Target, a gp53-like domain-containing protein from Bacteroides: MIHSFSYCLYKISSLGTTYAKSDFSNVGTKSLGQNGYYKFPDGLLIQWGKKTSGTYSGTIYFPSSFYDTNYSLHLTCNNGNTGNDSSWIANYTSVSSSSFGYNNKYQQAANAGSNTASFYWFAIGRWK

Starting antibody Fv: VH: EVKLLESGPGLVAPSESLSITCTISGFPLKYNDISWIRQPPGKGLEWLGVILASGNTDFNSLFKSRLSITRDNSKSQVFLEMDSLQTDDTAMYYCAKIYSGPSMDYWGQGTSVTVSS VL: EIVMTQSPKFMSTSIGDRVNITCKATQNVDNYVTWYQQKPGQSPQALIFLADRRSTGVPARFTGSGSGTDFTLTINNVKSEDLADYFCLQGDDTPNTFGSGTKLEIK

A model of the two together, with the target as the first chain:
């Protein structure tokens, strides 16, 4: 009885190291906030965030560094002006394993310039 | 293993220039951003600036007019230069590597710089 | 530039106590706050990044909280090895700025 009980407890405790739980609570290392990341055991790293802008340009640091600069980075600017054929764009300007540079621009008809709009960013690559 | 090692002159006369070398190993410098920080004796930490992998720099506004940060990826070195030193520039000077967010997770041991005649 | 107002400057506590150290930013820094521990004669070491994430190897008795402008480092069940200076850093905008520091002493 006691020996069989210990064996059952051992089998139950090992499930979390062999199989992913249905809610993925035992998969990888993660932080799921507004500036968050998900590190998968096989080396995939997904990261995201929001820049609440007060500047035309700057540097964003990743919650976790990528292995190198071979990641895909995507920015989407909050367009606060929906009239007069305006476009508001956040661009990346440089990359490192731990950060990227950005600038915020607008184009409205023949006019172009800088803006301070917020933007979302997303990056996918490897951490190892 | 990630290592950073500062090397500086130790003693500098007032009004002279400071040059400190940060030599790194255990990671490829070319992909990485390096920050500089100092700590006056018995006082808190002062962020001096950063050099990004691109070579772009940004500086603490209090020091901006007299700081320069450069990098040599082939030598795995980053250089801090500061002009017109005064006695209140006496401090321990550190270089650091950013890893988790804006966190400087890896620091050198620091190099002591004393400004006196 | 963003000023980080850290308090208290000094704290004397007993082993087993709970300690709170606060930093207040002059503007919204989202969650881009790092807490550092500096033991005597050593370089600073990161404890908490992104306001509430423990760095690798940091004991669970260290917790961080807050967002926006108000941030707290909490040390539960203080131990003798926690004798150190503690600093916050904002990294939302350059120049990055440190709090003035808190010296923690153990009675």
């Amino acid at each position: 009885m006691i020996h069989s009980f210990s064996y059952c407890l051992y089998k139950i405790s090992s499930l979390g190291t062999t199989y992913a739980k249905s809610d993925f609570s035992n998969v990888g290392t993660k932080s799921l906030g507004q500036n968050g990341y998900y590190k998968f055991p096989d080396g995939l790293l997904i990261q995201w965030g929001k820049k609440t802008s007060g500047t035309y340009s700057g540097t964003i640091y990743f919650p976790s560094s990528f292995y190198d600069t071979n990641y895909s980075l995507h920015l989407t600017c909050n367009n606060g002006n929906t009239g007069n054929d305006s476009s508001w764009i956040a661009n990346y300007t440089s990359v490192s394993s731990s950060s990227f540079g950005y600038n915020n621009k607008y184009q409205q008809a023949a006019n172009a310039g800088s803006n301070t709009a917020s933007f979302y960013w997303f990056a996918i690559g490897r951490w190892k | 293993e990630v290592k950073l090692l500062e090397s500086g002159p130790g003693l500098v006369a007032p009004s002279e220039s400071l040059s400190i070398t940060c030599t790194i190993s255990g990671f490829p410098l070319k992909y990485n951003d390096i920050s500089w920080i100092r700590q006056p004796p018995g006082k808190g930490l002062e962020w001096l600036g950063v050099i990004l992998a691109s070579g772009n720099t940004d500086f603490n506004s209090l020091f901006k007019s007299r700081l320069s940060i450069t990098r040599d990826n082939s030598k795995s070195q980053v250089f801090l230069e500061m002009d017109s030193l005064q006695t209140d520039d006496t401090a321990m000077y550190y270089c650091a590597k950013i890893y988790s967010g804006p966190s400087m997770d890896y620091w050198g041991q620091g190099t002591s710089v004393t400004v006196s005649s | 530039e963003i000023v980080m107002t850290q308090s208290p400057k000094f704290m004397s506590t007993s082993i087993g106590d709970r300690v709170n150290i606060t930093c207040k930013a002059t503007q919204n820094v989202d969650n881009y706050v790092t807490w550092y521990q500096q033991k005597p004669g050593q370089s600073p070491q990161a404890l908490i990044f992104l306001a509430d994430r423990r760095s690798t190897g940091v004991p669970a008795r260290f917790t961080g909280s807050g967002s926006g402008t108000d941030f707290t480092l909490t040390i539960n069940n203080v131990k003798s090895e926690d004798l150190a200076d503690y600093f916050c850093l904002q990294g939302d905008d350059t120049p990055n700025t440190f709090g003035s520091g808190t010296k923690l002493e153990i009675k």

The site spans target strands and loops. At the start, the heavy chain meets target Tyr61 to Ser65, Asp68, Thr69 and Ser96 to Ser99, while the light chain reaches target Ser31, Asn35, Lys51 and Pro63. All structures and binding effects here are computed, and none is measured.

Numbering is sequential along each chain. Antibody residues are marked heavy or light, and unmarked residues are the target's. Each variant is built on and compared with the template, the best design so far.

## Variant 1

What does light Y32F/R53K do? Light Tyr32 in CDR-L1 rests against Asn35, and light Arg53 in CDR-L2 hydrogen-bonds to Ser31.

Result: Predicted binding is improved, and this becomes the template. Light Phe32 keeps the Asn35 contact, suggesting that the ring suffices. Light Lys53 bonds to the Lys30 backbone, and heavy Tyr99 and Ser100 gain bonds to Ser64 and Pro63, though several other bonds disappear. Neither change can be credited alone.

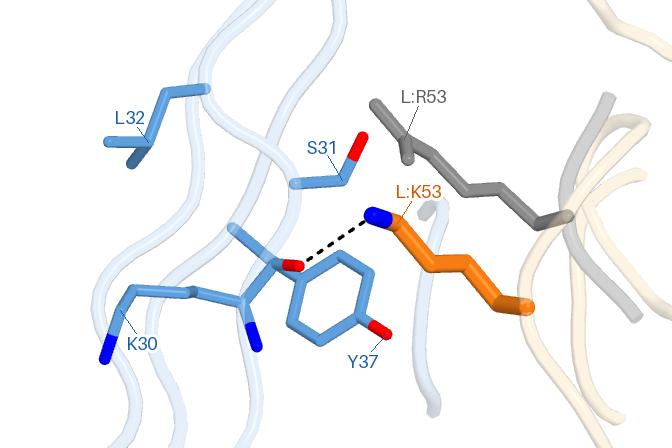
Light R53K near target Lys30 and Ser31, with the old side chain gray, the new one orange and target residues blue. Throughout, dashed lines are the polar contacts of just the one model drawn; the text goes by what most predictions agree on, which may be fewer bonds.

## Variant 2

How does heavy D33N/S100F/P102R fare? Heavy Asp33 in CDR-H1 hydrogen-bonds to Ser96, Ser98 and Ser99. In CDR-H3, heavy Ser100 bonds to the Pro63 backbone and heavy Pro102 lies against Tyr61.

Result: The predicted loss is large, with no reliable binding geometry. Asparagine may accept bonds from the serine hydroxyls less well than a carboxylate, but the two bulky additions could also be responsible.

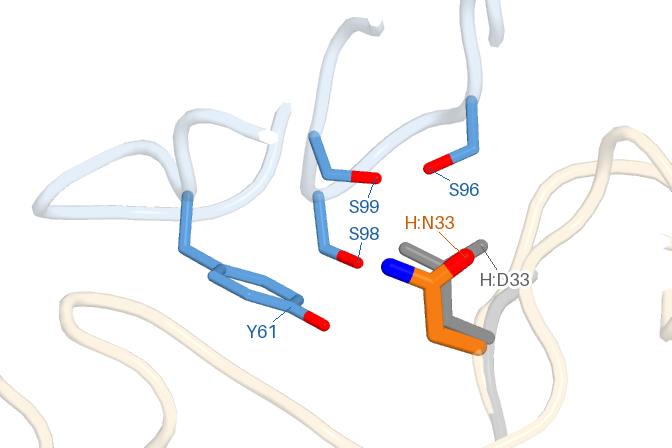
Heavy D33N overlaid on the template's pose, with target Ser96, Ser98 and Ser99.

## Variant 3

What about heavy N32Y/D33N/P102S? Heavy Asn32 bonds to Ser97, heavy Asp33 to the serines around it, and heavy Pro102 touches Tyr61.

Result: Predicted binding is sharply reduced, and the complex cannot be placed with confidence. The recurrence of heavy D33N casts suspicion on it, although heavy Pro102 is also replaced both times.

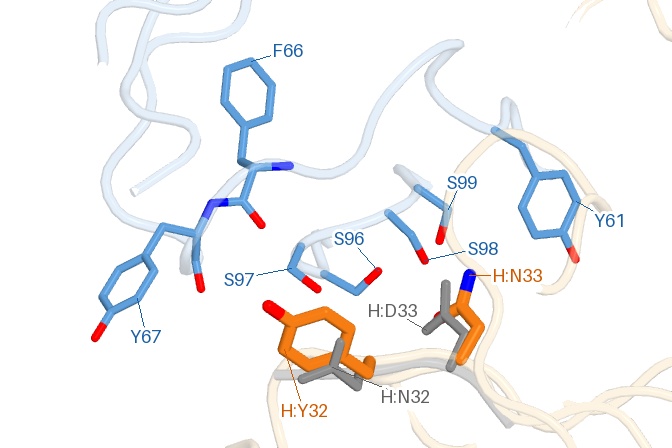
Heavy N32Y/D33N overlaid on the template's pose, with target Ser96 to Ser99.

## Variant 4

What follows from heavy Y31L/L52F/Y99N/G101L? Heavy Tyr31 covers Asp68 and Thr69 and bonds through its backbone to Ser97. Heavy Leu52 in CDR-H2 meets Thr59 and Tyr61. Heavy Tyr99 bonds to Lys39, Ser64 and Ser65, and heavy Gly101 pairs backbones with Phe62.

Result: A large loss is predicted, and the binding arrangement is uncertain. One possibility is that the close backbone approach at heavy Gly101 leaves no room for leucine.

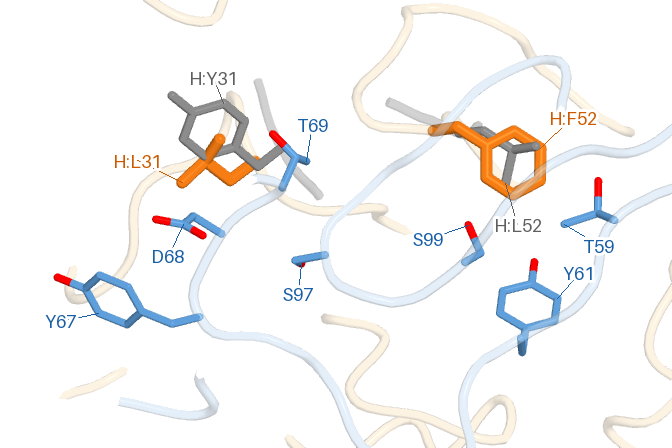
Heavy Y31L/L52F with target Thr59, Tyr61, Asp68 and Thr69.

## Variant 5

What happens with heavy Y99H/P102F and light F32S/K53E? Heavy Tyr99 bonds to Lys39, Ser64 and Ser65, and heavy Pro102 touches Tyr61. Light Phe32 meets Asn35, while light Lys53 contacts Lys30 and Ser31.

Result: Predicted binding falls steeply, leaving no dependable model of the complex. A ring is removed, a charge reversed and bulk added beside Tyr61, and their effects cannot be separated.

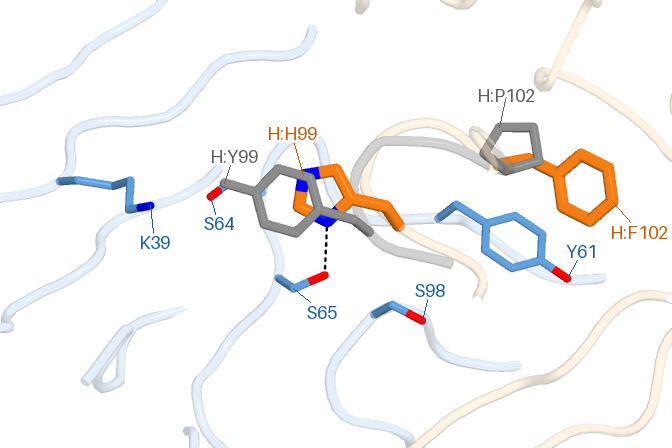
Heavy Y99H/P102F with target Lys39, Tyr61, Ser64 and Ser65.

## Variant 6

How do heavy Y31D/L52F/Y99G and light T94D compare? Heavy Tyr31 contacts Asp68, Thr69 and Ser97, heavy Leu52 meets Thr59 and Tyr61, and heavy Tyr99 bonds to Lys39, Ser64 and Ser65. Light Thr94 in CDR-L3 has no lasting contact.

Result: A predicted gain makes this the template. Light Asp94 hydrogen-bonds to Tyr61, and heavy Phe52 lies against Thr59 and Tyr61. Heavy Asp31 retains the Ser97 backbone bonds. Heavy Gly99 makes little contact, but heavy Ser100 takes over bonding to Ser65 and heavy Ile98 gains a backbone bond to Ser98. Heavy Asp33 loses its Ser98 bond and light Lys53 its Lys30 bond. A better enclosed Tyr61 and a more pliable CDR-H3 may both contribute.

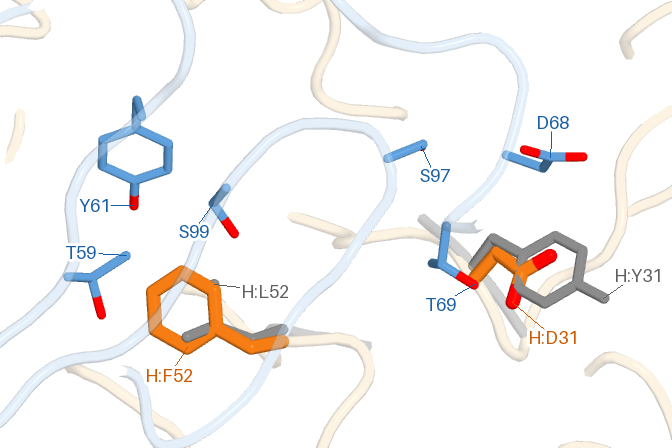
Heavy Y31D/L52F with target Thr59, Tyr61, Thr69 and Ser97.

## Variant 7

What is the effect of heavy D31Y/F52W/G99F? Heavy Asp31 contacts Thr69 and Ser97, heavy Phe52 meets Thr59 and Tyr61, and heavy Gly99 only grazes Ser65 and Ser98.

Result: Predicted binding is greatly reduced. Each new ring gains contact: heavy Tyr31 with Asp68, heavy Trp52 with Ser99 and heavy Phe99 with Ser65. However, heavy Ile98 and Ser100 lose bonds to Ser98 and the Ser65 backbone, so the added bulk may disturb the fit of CDR-H3.

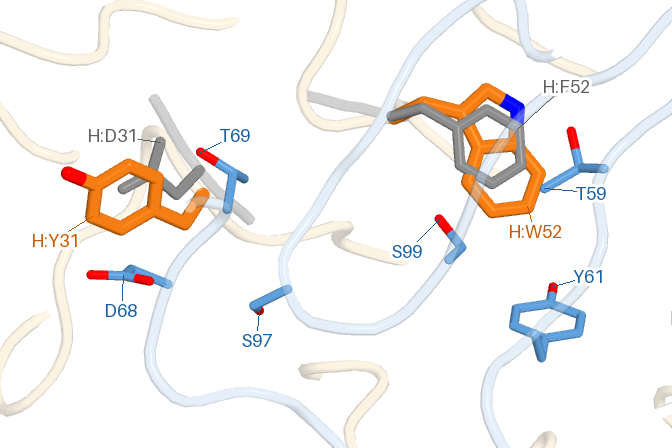
Heavy D31Y/F52W with target Tyr61, Asp68, Thr69 and Ser99.

## Variant 8

Where does heavy I98L/S100N/G101P lead? In CDR-H3, heavy Ile98 contacts Tyr61 and Ser98, heavy Ser100 contacts Ser64 and Ser65, and heavy Gly101 pairs backbones with Pro63.

Result: This brings a large predicted loss and no trustworthy placement. Proline lacks a backbone NH and restricts loop shape, so it plausibly disrupts the pairing, though it is not tested alone.

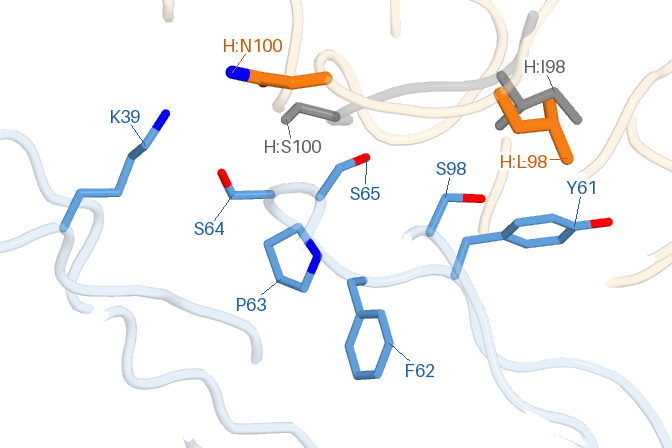
Heavy I98L/S100N with target Tyr61, Ser64, Ser65 and Ser98.

## Variant 9

What do heavy D31Y/F52W/G101M and light D94F do? Heavy Asp31 contacts Thr69 and Ser97, heavy Phe52 meets Thr59 and Tyr61, heavy Gly101 bonds to Pro63, and light Asp94 bonds to Tyr61.

Result: Predicted binding drops far below the template's, without a convincing bound structure. All four changes add bulk, which may crowd the interface, and phenylalanine cannot reproduce the carboxylate's bond to Tyr61.

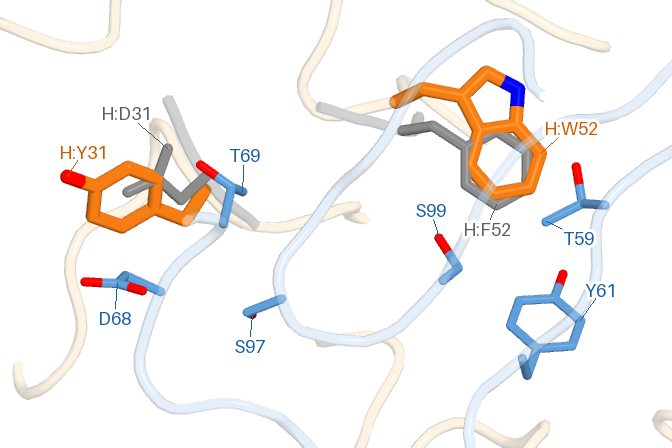
Heavy D31Y/F52W with target Thr59, Tyr61, Thr69 and Ser97.

## Variant 10

How about heavy A53I with light G91V? Heavy Ala53 in CDR-H2 sits against Ser96, and light Gly91 in CDR-L3 brushes Tyr61.

Result: The predicted loss is severe, and the antibody's position is unresolved. Both changes put branched side chains where small residues approach the target, so either could cause crowding.

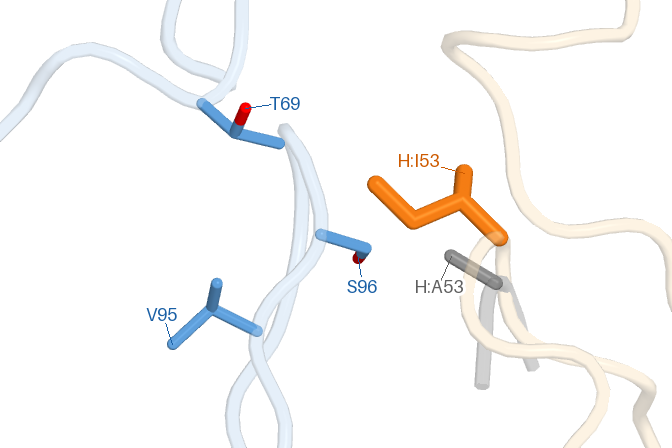
Heavy A53I with target Thr69, Val95 and Ser96.

## Variant 11

What comes of light F49L/K53D/G91T? All three make only glancing contacts: light Phe49, in the framework, with Tyr37 and Pro63, light Lys53 with Lys30, Ser31 and Tyr37, and light Gly91 with Tyr61.

Result: Predicted binding is reduced. Light Asp53 bonds to Tyr37, but light Leu49 and Thr91 make no persistent contact. Light Asp94 also loses its bond to Tyr61, which may contribute.

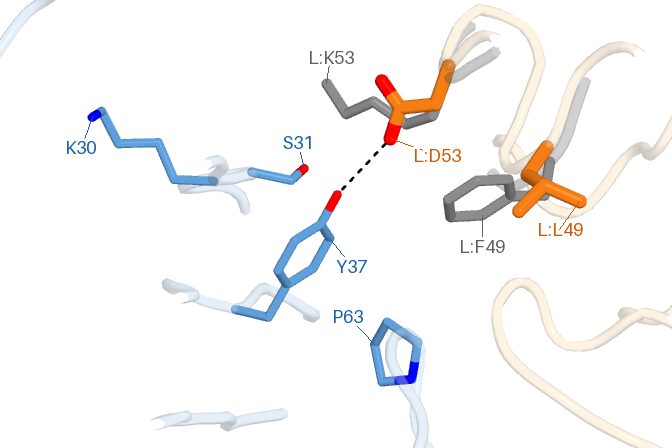
Light F49L/K53D with target Lys30, Tyr37 and Pro63.

## Variant 12

How do heavy V50I/F52M/S54D and light D94S fare? In CDR-H2, heavy Val50 grazes Tyr61, heavy Phe52 meets Thr59 and Tyr61, and heavy Ser54 grazes Ser94. Light Asp94 bonds to Tyr61.

Result: There is a large predicted loss. Heavy Ile50 reaches Tyr61, heavy Asp54 meets Ser94, and light Asp93 forms a salt bridge with Lys51. Yet heavy Met52 and light Ser94 both lose Tyr61, which probably outweighs those additions.

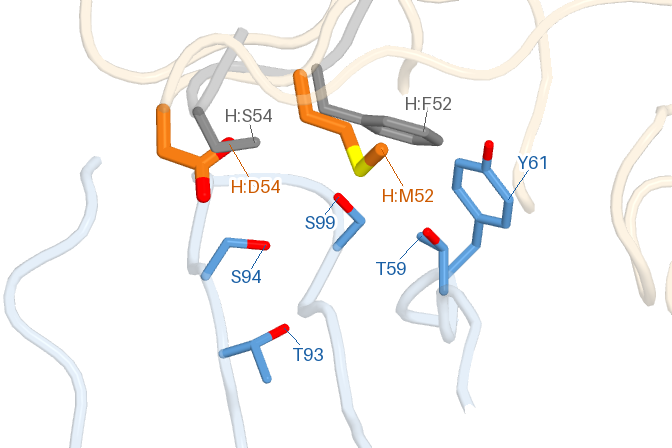
Heavy F52M/S54D with target Thr59, Tyr61 and Ser94.

## Variant 13

What about heavy A53V/S54Y and light L50Y/D94M? Heavy Ala53 touches Ser96, and heavy Ser54 skims Ser94. Light Leu50 in CDR-L2 rests on Tyr37 and Pro63, and light Asp94 bonds to Tyr61.

Result: Predicted binding is much reduced, with no clear docking arrangement. Enlarging heavy Ala53 again accompanies a loss, consistent with limited room, but the other changes cloud the cause.

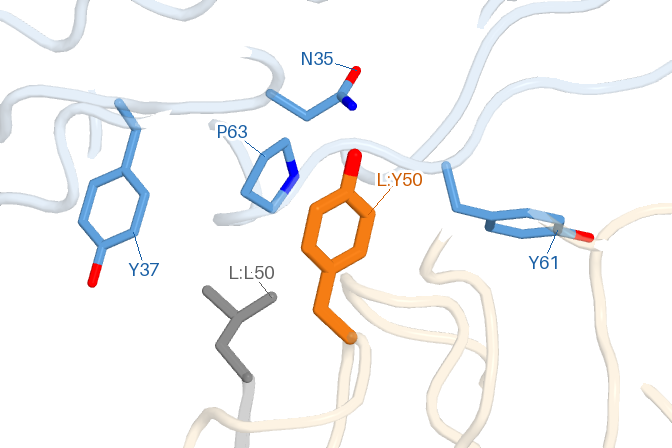
Light L50Y with target Asn35, Tyr37 and Pro63.

## Variant 14

What happens with heavy P102G and light D92Y/N96S? Heavy Pro102 lies against Tyr61, while light Asp92 and Asn96 in CDR-L3 have no consistent target contact in this template.

Result: Predicted binding is improved, and the variant becomes the template. Heavy Gly102 and light Tyr92 touch the target only faintly, and light Ser96 makes no stable contact. The new interactions lie elsewhere: light Phe32 reaches Tyr61 and Pro63, and light Asp93 forms a salt bridge with Lys51. The changes may act indirectly, letting the loops settle around Tyr61.

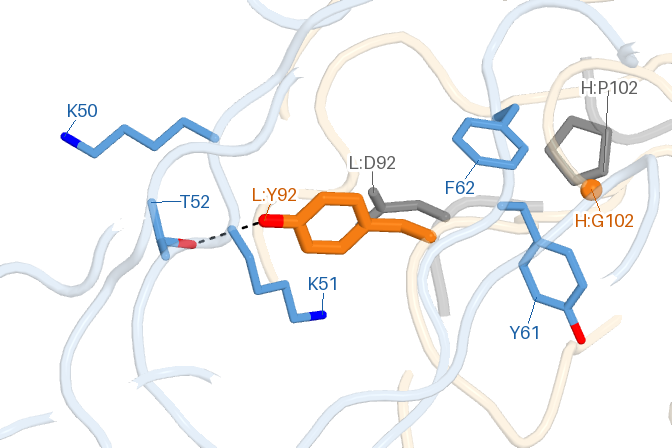
Heavy P102G and light D92Y with target Lys51, Tyr61 and Phe62.

## Variant 15

What is the effect of heavy D31Y and light F32Y/K53R/D94T, which restore starting residues? Heavy Asp31 contacts Thr69 and Ser97, light Phe32 meets Asn35, Tyr61 and Pro63, light Lys53 skims Lys30, Ser31 and Tyr37, and light Asp94 bonds to Tyr61.

Result: Predicted binding is essentially unchanged, and the template stays. Light Thr94 touches Tyr61 without bonding, while light Tyr32 and Arg53 bond to the backbones of Tyr61 and Lys30, perhaps compensating. Heavy Tyr31 keeps the Ser97 bonds and regains Asp68. None of the four replaced side chains appears indispensable.

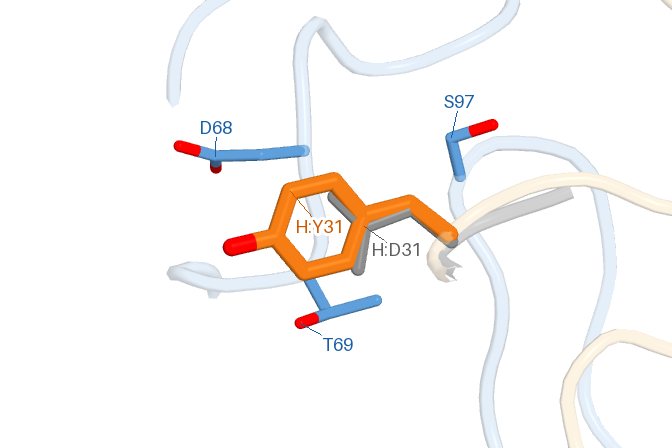
Heavy D31Y with target Asp68, Thr69 and Ser97.

## Variant 16

What do heavy D33H and light Y92D do? Heavy Asp33 bonds to Ser96 and Ser99, and light Tyr92 grazes Lys50, Lys51, Thr52 and Thr59.

Result: A large loss is predicted, with no credible bound structure. Earlier templates accommodate light Asp92, so the likelier cause is histidine displacing the compact carboxylate from the serines.

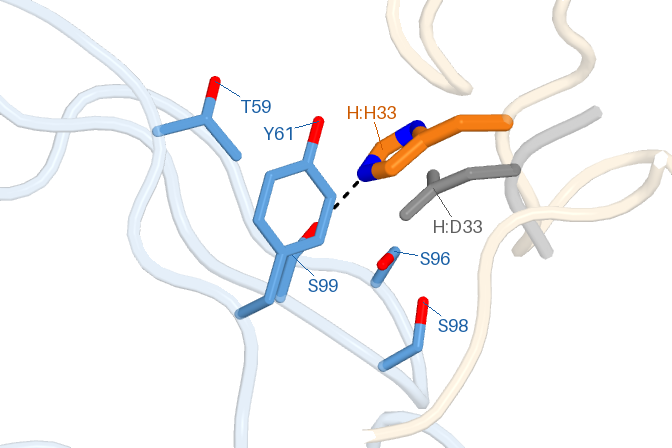
Heavy D33H with target Ser96, Ser98 and Ser99.

## What the target wants

The best design is variant 14, carrying heavy Y31D/L52F/Y99G/P102G and light Y32F/R53K/D92Y/T94D/N96S. Its interface is confidently modelled, and its predicted binding is far better than the start's.

Final sequence: VH: EVKLLESGPGLVAPSESLSITCTISGFPLKDNDISWIRQPPGKGLEWLGVIFASGNTDFNSLFKSRLSITRDNSKSQVFLEMDSLQTDDTAMYYCAKIGSGGSMDYWGQGTSVTVSS VL: EIVMTQSPKFMSTSIGDRVNITCKATQNVDNFVTWYQQKPGQSPQALIFLADKRSTGVPARFTGSGSGTDFTLTINNVKSEDLADYFCLQGYDDPSTFGSGTKLEIK

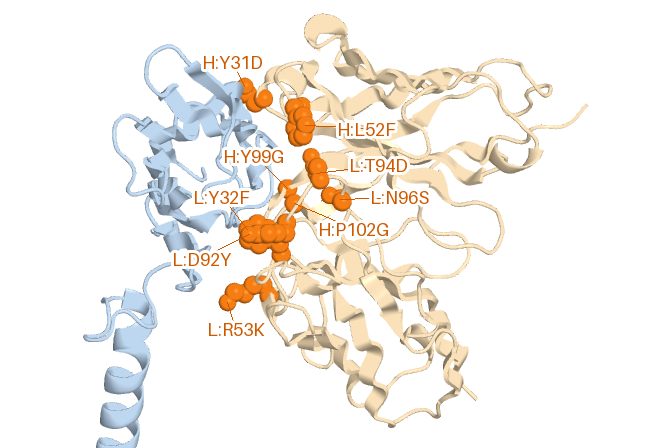
The final complex, with the target pale blue, the antibody pale orange and side chains that differ from the start as orange spheres.

The predictions favor surrounding Tyr61 with heavy Phe52, heavy Ile98, an aromatic ring at light 32 and light Asp94, where threonine can serve alongside other changes. They favor heavy Asp33 facing Ser96 and Ser99, and small CDR-H3 residues, especially heavy Ser100 and Gly101, bonding to the backbone between Phe62 and Ser65. Heavy 31 holds Ser97 through its backbone and accepts aspartate or tyrosine. At the edges, light Leu50 covers Tyr37 and Pro63, light Asp30 bonds to Asn35, and light Asp93 pairs with Lys51.

The predictions disfavor replacing heavy Asp33 or Gly101, enlarging heavy Ala53 or light Gly91, and putting tryptophan or methionine at heavy 52. These are inferences from combined changes, but together they point to close backbone fit over added bulk.